Biochemist: The target is a DUF488 family protein from Maribellus, possibly a single domain of it: MIAIRRAYEQKSPDEVFSVFFDRLWPRGLKKQEAQWDLWMKEVAPSVELRKWFNHEIPRWEEFKLLYTRELKQKPQTLQELKKLELQHNQLTLVYAAKDRNHNHALVIKALLDCL

The binder is a nanobody, numbered sequentially along its chain, and starts as: EVQLVESGGGLVQPGGSLRLSCAASGRTVSTSDVGWYRQAPGKGRELVAGIVTIADFIGYADSVKGRFTISRDNAKNTLYLQMNSLRPEDTAVYYCAFYNDNVSPLNLESWQYWGQGTLVTVSS

The two are predicted to dock like this:
Amino acid sequence: MIAIRRAYEQKSPDEVFSVFFDRLWPRGLKKQEAQWDLWMKEVAPSVELRKWFNHEIPRWEEFKLLYTRELKQKPQTLQELKKLELQHNQLTLVYAAKDRNHNHALVIKALLDCL
Amino acid sequence: EVQLVESGGGLVQPGGSLRLSCAASGRTVSTSDVGWYRQAPGKGRELVAGIVTIADFIGYADSVKGRFTISRDNAKNTLYLQMNSLRPEDTAVYYCAFYNDNVSPLNLESWQYWGQGTLVTVSS
Repeated sequence: MIAIRRAYEQKSPDEVFSVFFDRLWPRGLKKQEAQWDLWMKEVAPSVELRKWFNHEIPRWEEFKLLYTRELKQKPQTLQELKKLELQHNQLTLVYAAKDRNHNHALVIKALLDCL
Repeated sequence: EVQLVESGGGLVQPGGSLRLSCAASGRTVSTSDVGWYRQAPGKGRELVAGIVTIADFIGYADSVKGRFTISRDNAKNTLYLQMNSLRPEDTAVYYCAFYNDNVSPLNLESWQYWGQGTLVTVSS
């Protein structure tokens, strides 16, 4: 089972293992406030893709395709994430973006749910 | 060498339908990341639909969701775009494209293989 939450939200009681995967530390969050078990920067969209997308909603559908292509080229990383889900029966993907409907965590969840 | 040949464009009334085809040679459609893009007069090239081969993830531009369907015929090595409920704003030259795994996805020239395009005109 794969769940998603923002880095700024409180941990759900159902959360077992969580991975933060933005490239940069969440703005305004202190280290002692961080509530995730692992930080996997290498899963984040490339710097170029993130800058191109720039949270522009009209670019969302193309962003999903392009980011899925970036993830396809990291099969060991995808396998590690599936392994963590299987080991814990649950995996929470943690992201910093404000837009809950147009963020990279949704792409990763959709891809992992199909593997 | 990879060649892509689009066909199926034409003049159609609003509300009509067309099916575009992209016959490929030199590369296998079923194992390639592929897409349809369009370019309207005076505008930049924009995504219409694409398939990424990991889990066959399919994406559509918001403007065509529910009206267009991307598909493949692996036996004919052909990519299709079924376009229904066509509107005047769908008027454009439509291109099929194959992604190159070895280059940045943000450089449009790094789509290694583009067809010549097929014109779709939606007008009464």

How does it sit?

Structural biologist: Mainly against the target's helical stretch from E61 to K72. In CDR1, D33 forms salt bridges with target R69 and K72. In CDR2, V52 and F57 cover target L65 and T68, while T53 and I54 meet K72. Framework Y37 hydrogen-bonds to target E62, and CDR3 reaches E48, L66 and R69. The structures are computed, not measured, so every effect on binding is a prediction.

Biochemist: Binder V52 rests on target L65, T68 and R69, and Y99 in CDR3 on L66 and R69. Is V52->Y/Y99->E likely to hurt the interaction?

Structural biologist: Yes, it likely hurts badly, and no reliable pose emerges. Tyrosine may crowd the helix, or glutamate may be a poor substitute for a ring; this pair cannot tell us which. The starting design remains our working design.

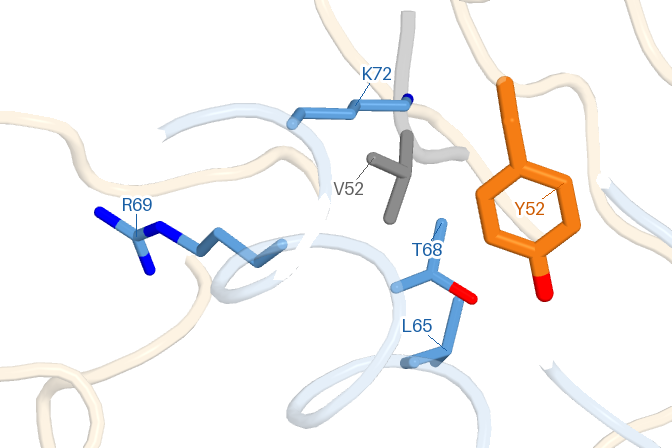
V52->Y beside target L65, T68, R69 and K72, with the old side chain gray, the new one orange and target residues blue. These views use one predicted model apiece and draw its polar contacts as dashes; only those that persist from model to model count as bonds in the text.

Biochemist: L106 in CDR3 lies against target E48. What happens to predicted binding with L106->V?

Structural biologist: It probably improves, and this becomes the working design. Valine only grazes target S46 and E48, and binder D101 loses its salt bridge to R69. Those contacts don't explain the gain, though a shorter side chain might let the loop settle more easily.

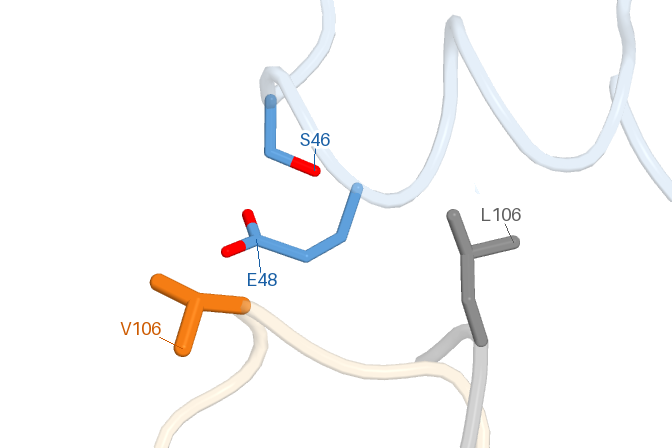
L106->V near target S46 and E48, with the old binder laid onto the new pose.

Biochemist: Also in CDR3, N102 has no lasting target contact and S110 just brushes target R69. Would N102->D/S110->N be expected to hold on more firmly?

Structural biologist: No, about as firmly, by prediction. Neither new residue keeps steady contact, so the added charge apparently finds no partner. The working design stays.

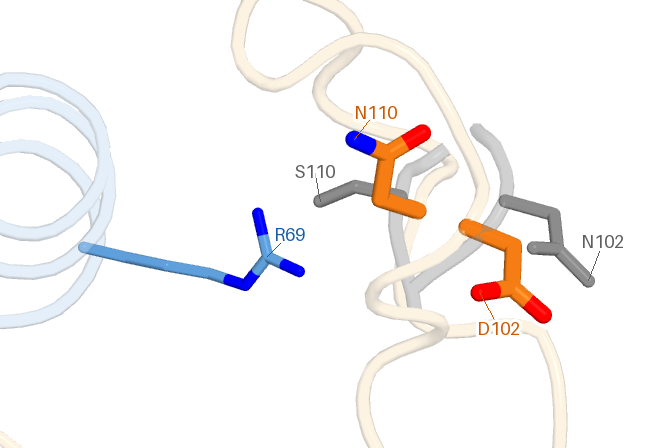
N102->D/S110->N, shown with target R69.

Biochemist: Binder Y99 now leans on target R69. Is Y99->W predicted to bind more weakly or more strongly?

Structural biologist: Probably neither. Tryptophan keeps R69 and adds target L65. Binder K65, P105 and V106 gain contacts with target E61, E70 and E48 respectively, while Y37 loses its packing on E62. A larger ring seems to fit without net benefit, so tyrosine stays.

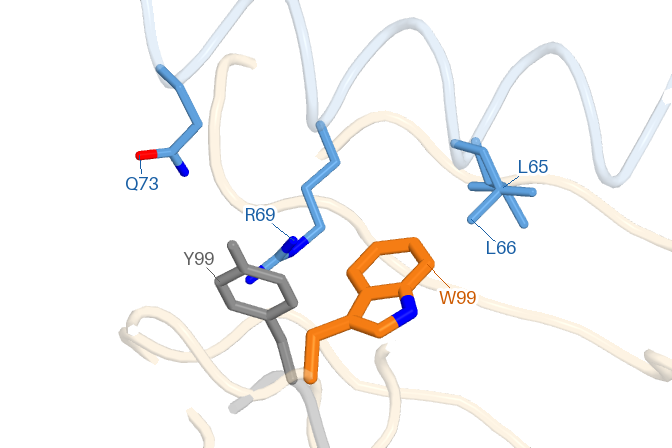
Y99->W with target L65, L66, R69 and Q73.

Biochemist: Binder D33 lies against target R69 and pairs with both its charge and that of K72. Briefly, how does D33->E change binding?

Structural biologist: It is predicted to erode binding severely, leaving no dependable pose. The charge is unchanged, so length is the likely problem: an extra methylene may carry the carboxylate past the spot where it meets both partners. Aspartate stays.

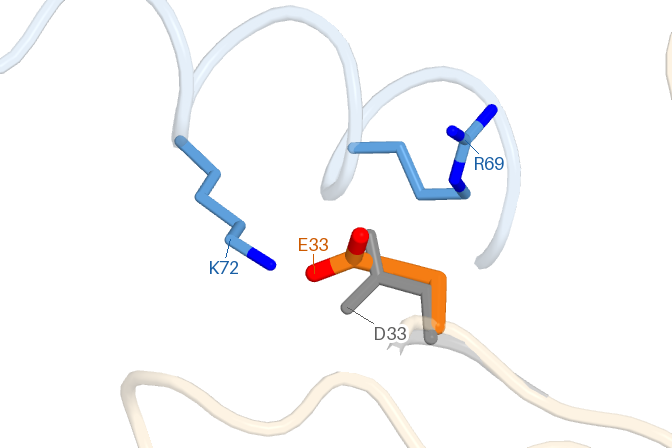
D33->E with target R69 and K72, the variant laid onto the earlier design's pose.

Biochemist: Back to Y99, resting on target R69. Is Y99->D an improvement or a regression?

Structural biologist: A large predicted regression, with no convincing pose. An acid near arginine sounds attractive, but aspartate lacks the broad face that a ring can lay against that side chain, which may matter more. We keep tyrosine.

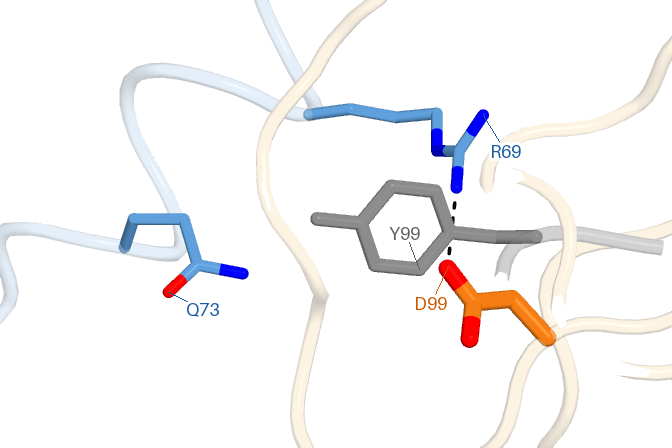
Y99->D with target R69 and Q73.

Biochemist: L108 in CDR3 contacts target W52 and L66. Is L108->F likely to do harm?

Structural biologist: No, predicted binding stays about the same. Phenylalanine gives up those contacts and only skims target E62, while binder V106 settles against E48. The leucine's packing may be dispensable, but the swap offers no advantage and isn't kept.

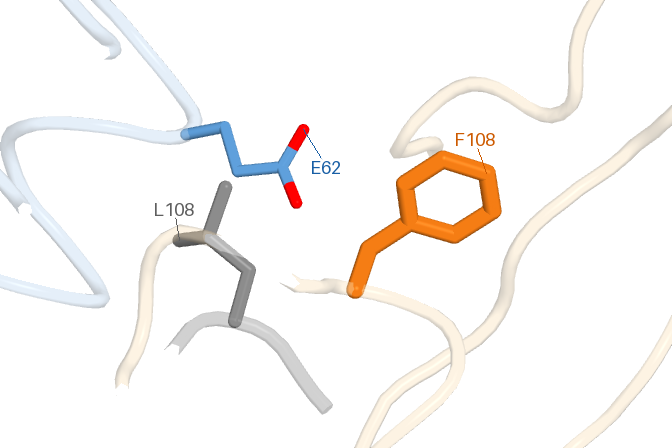
L108->F near target E62, with the old binder laid onto the new pose.

Biochemist: What happens with V52->S, where the binder's valine covers target L65, T68 and R69?

Structural biologist: Binding is expected to deteriorate sharply, and the model cannot place the binder with confidence. Serine is smaller and polar, so it presumably leaves that patch poorly covered. Valine stays.

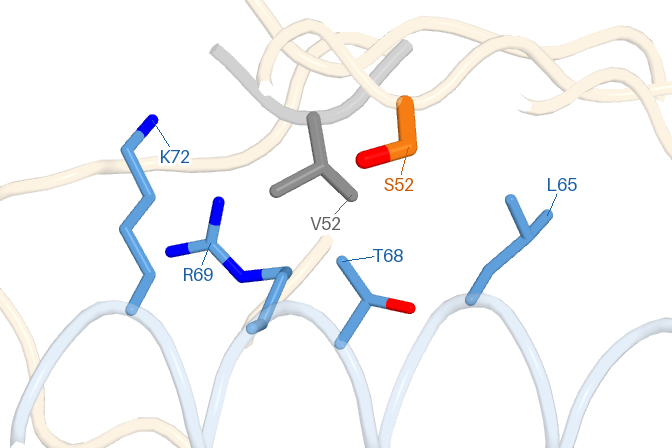
V52->S with target L65, T68, R69 and K72.

Biochemist: Binder Y99 sits on target R69, and V106 lightly touches S46 and E48. Would Y99->F/V106->H be expected to grip more firmly?

Structural biologist: No, the predicted grip is about the same. Phenylalanine meets target L65, L66 and R69, and histidine rests on S46. Unless the swaps offset each other, tyrosine's hydroxyl looks unnecessary. Neither is carried forward.

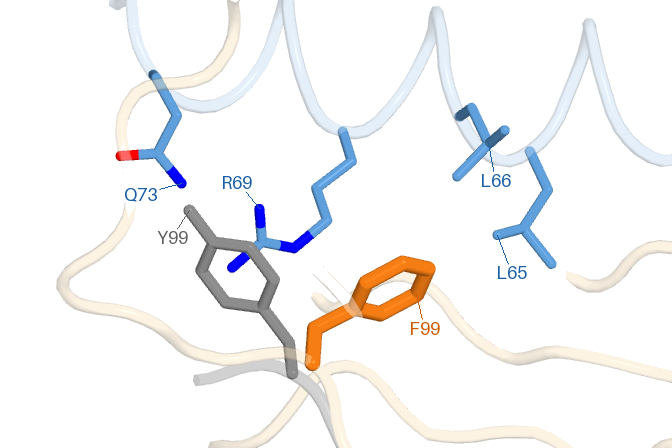
Y99->F with target L65, L66, R69 and Q73.

Biochemist: L108->G removes the binder side chain that lies on target W52 and L66. Is the modelled binding weaker or stronger?

Structural biologist: Most likely roughly equal, although glycine makes no lasting contact. Taken with the phenylalanine variant, that suggests this position contributes little. The working design keeps leucine.

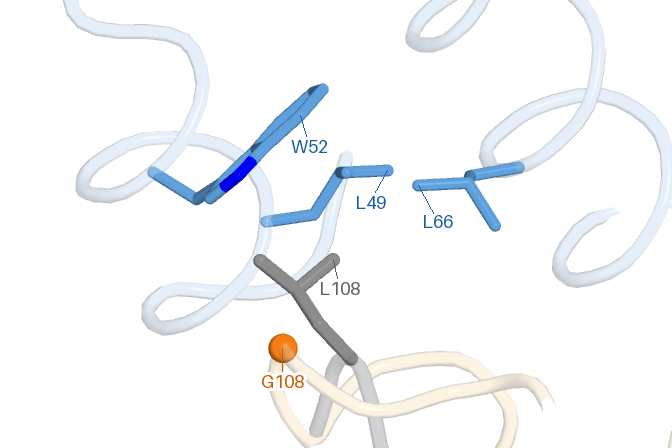
L108->G with target L49, W52 and L66.

Biochemist: Binder F57 now lies across target K64, L65 and T68, while Q112 in CDR3 has no steady partner. How does F57->Q/Q112->A change binding?

Structural biologist: It boosts predicted binding, and both swaps enter the working design. Glutamine keeps only T68, alanine makes no steady contact, and binder K65 now packs against target E61. The ring at 57 seems expendable, but the contacts don't show which swap brings the gain.

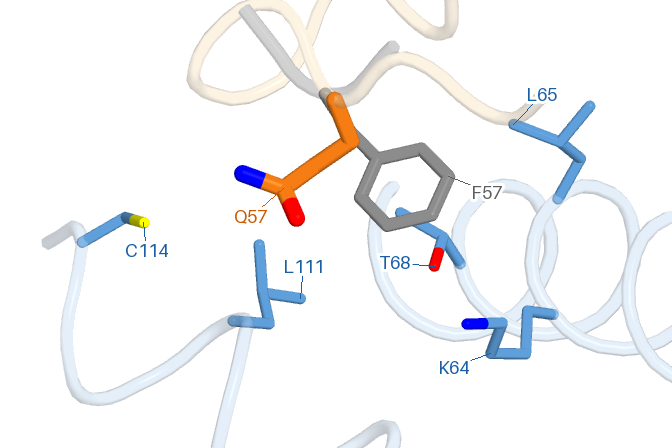
F57->Q with target K64, L65, T68, L111 and C114.

Biochemist: W111 in CDR3 presses on target L66. Is W111->L an improvement or a regression?

Structural biologist: A predicted improvement, and it joins the working design. The leucine only brushes target E62 and L66, so extra contact isn't the explanation. Perhaps shedding the bulky indole lets CDR3 sit more comfortably beside the helix.

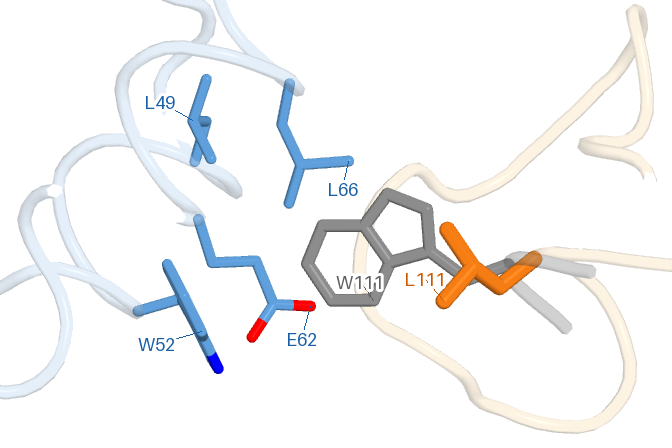
Binder W111->L with target L49, W52, E62 and L66.

Biochemist: Binder D101 now grazes target R69, and the binder's new L111 grazes E62 and L66. Is D101->N/L111->V likely to hurt?

Structural biologist: Yes, it likely hurts a great deal. Asparagine skims target Q73 instead, and valine has no steady contact. Binder P105 gains target R69 and E70, but Y37 stops packing on E62. Losing the charge near R69 or shortening the leucine could be responsible, and both swaps are dropped.

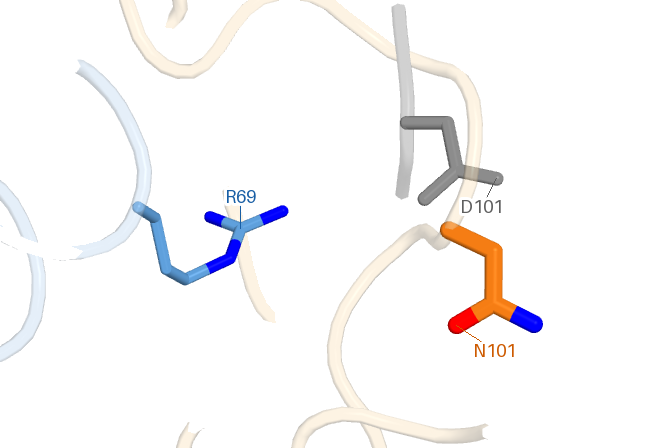
D101->N with target R69.

Biochemist: G50 in CDR2 only just reaches target L65, and Y99 still rests on R69. What happens with G50->M/Y99->H?

Structural biologist: Computed binding deteriorates greatly. Methionine packs against target L65 and R69, and histidine keeps R69, but binder Y37 loses both its hydrogen bond and its packing with E62. Methionine may wedge the surfaces apart, though histidine could share the blame. Neither is kept.

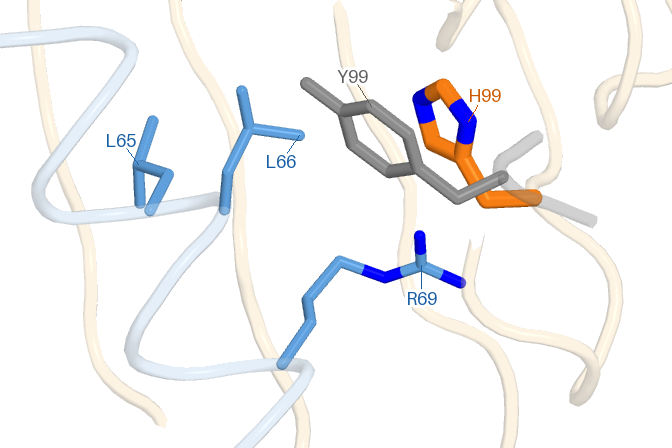
Y99->H with target L65, L66 and R69.

Biochemist: With Y99->E alone, replacing the ring on target R69, would the binder be expected to hold more firmly?

Structural biologist: No, far less firmly in the prediction. Glutamate does form salt bridges with target R69 and K72, but the backbone hydrogen bond from binder N100 to R69 disappears. As with aspartate, charge apparently cannot replace aromatic packing, perhaps because binder D33 already serves those basic residues. Tyrosine stays.

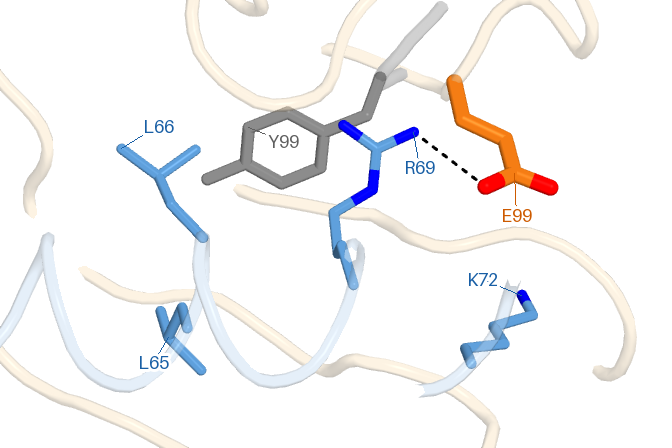
Y99->E with target L65, L66, R69 and K72.

Biochemist: Binder Q57 rests on target T68. Would predicted binding with Q57->M be weaker or stronger?

Structural biologist: Probably neither. Methionine moves to the target's L111, and binder A55 picks up target C114. One set of contacts seems to stand in for the other, so glutamine remains.

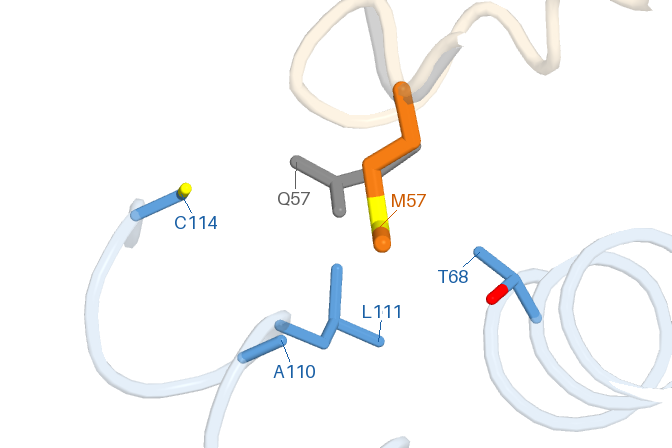
Q57->M with target T68, A110, L111 and C114.

Biochemist: Binder G50 makes only slight contact with target L65. How does G50->L change binding?

Structural biologist: It erodes predicted binding heavily. Leucine lands on target E61 and E62, and the pose shifts. Binder D33 and Y99 move onto target L65, while framework L47 loses it. D33 also loses its packing on R69 and its salt bridge to K72. The helix probably needs the room that glycine leaves, which would fit the methionine variant too. Glycine stays.

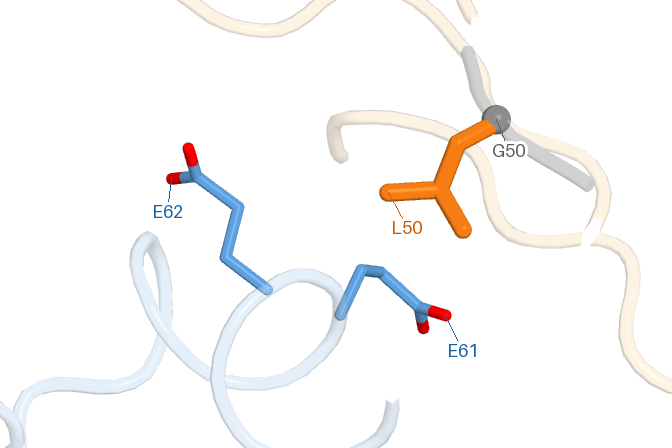
G50->L near target E61 and E62, with the old binder laid onto the new pose.

Biochemist: Which design comes out best overall?

Structural biologist: The one carrying F57->Q/L106->V/W111->L/Q112->A. It is predicted to bind far better than the starting design, with a confidently modelled interface. Its sequence is: EVQLVESGGGLVQPGGSLRLSCAASGRTVSTSDVGWYRQAPGKGRELVAGIVTIADQIGYADSVKGRFTISRDNAKNTLYLQMNSLRPEDTAVYYCAFYNDNVSPVNLESLAYWGQGTLVTVSS

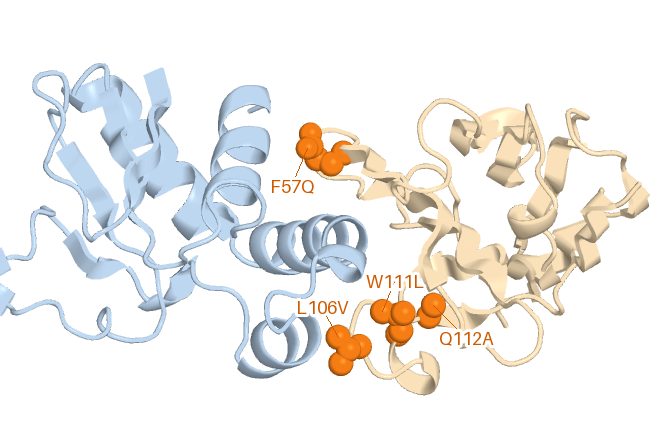
The whole final complex, with the target pale blue, the binder pale orange and side chains that differ from the start as orange spheres.

Biochemist: So what does this target want from a binder?

Structural biologist: The predictions favor a close fit along its helix from E61 to K72. On the binder, that means a short acid at 33 for target R69 and K72, a compact hydrophobic residue such as valine at 52 over L65 and T68, and an aromatic ring at 99 against R69. Tyrosine or tryptophan serves there, and apparently phenylalanine too. Glycine at 50 seems to leave the helix room.

Hydrogen bonds from binder Y37 to target E62, T53 to K72 and the N100 backbone to R69 support that core, as does packing by L47 and I54, though none of these residues is swapped here.

Around the core, the predictions favor less bulk: valine over leucine at binder 106, and leucine over tryptophan at binder 111. Glutamine and methionine do equally well at 57, and 108 is tolerant. Avoid a longer acid at 33, serine at 52, acids at 99, large side chains at 50, and the combination D101->N/L111->V. Here, more contacts or new salt bridges do not by themselves mean better predicted binding.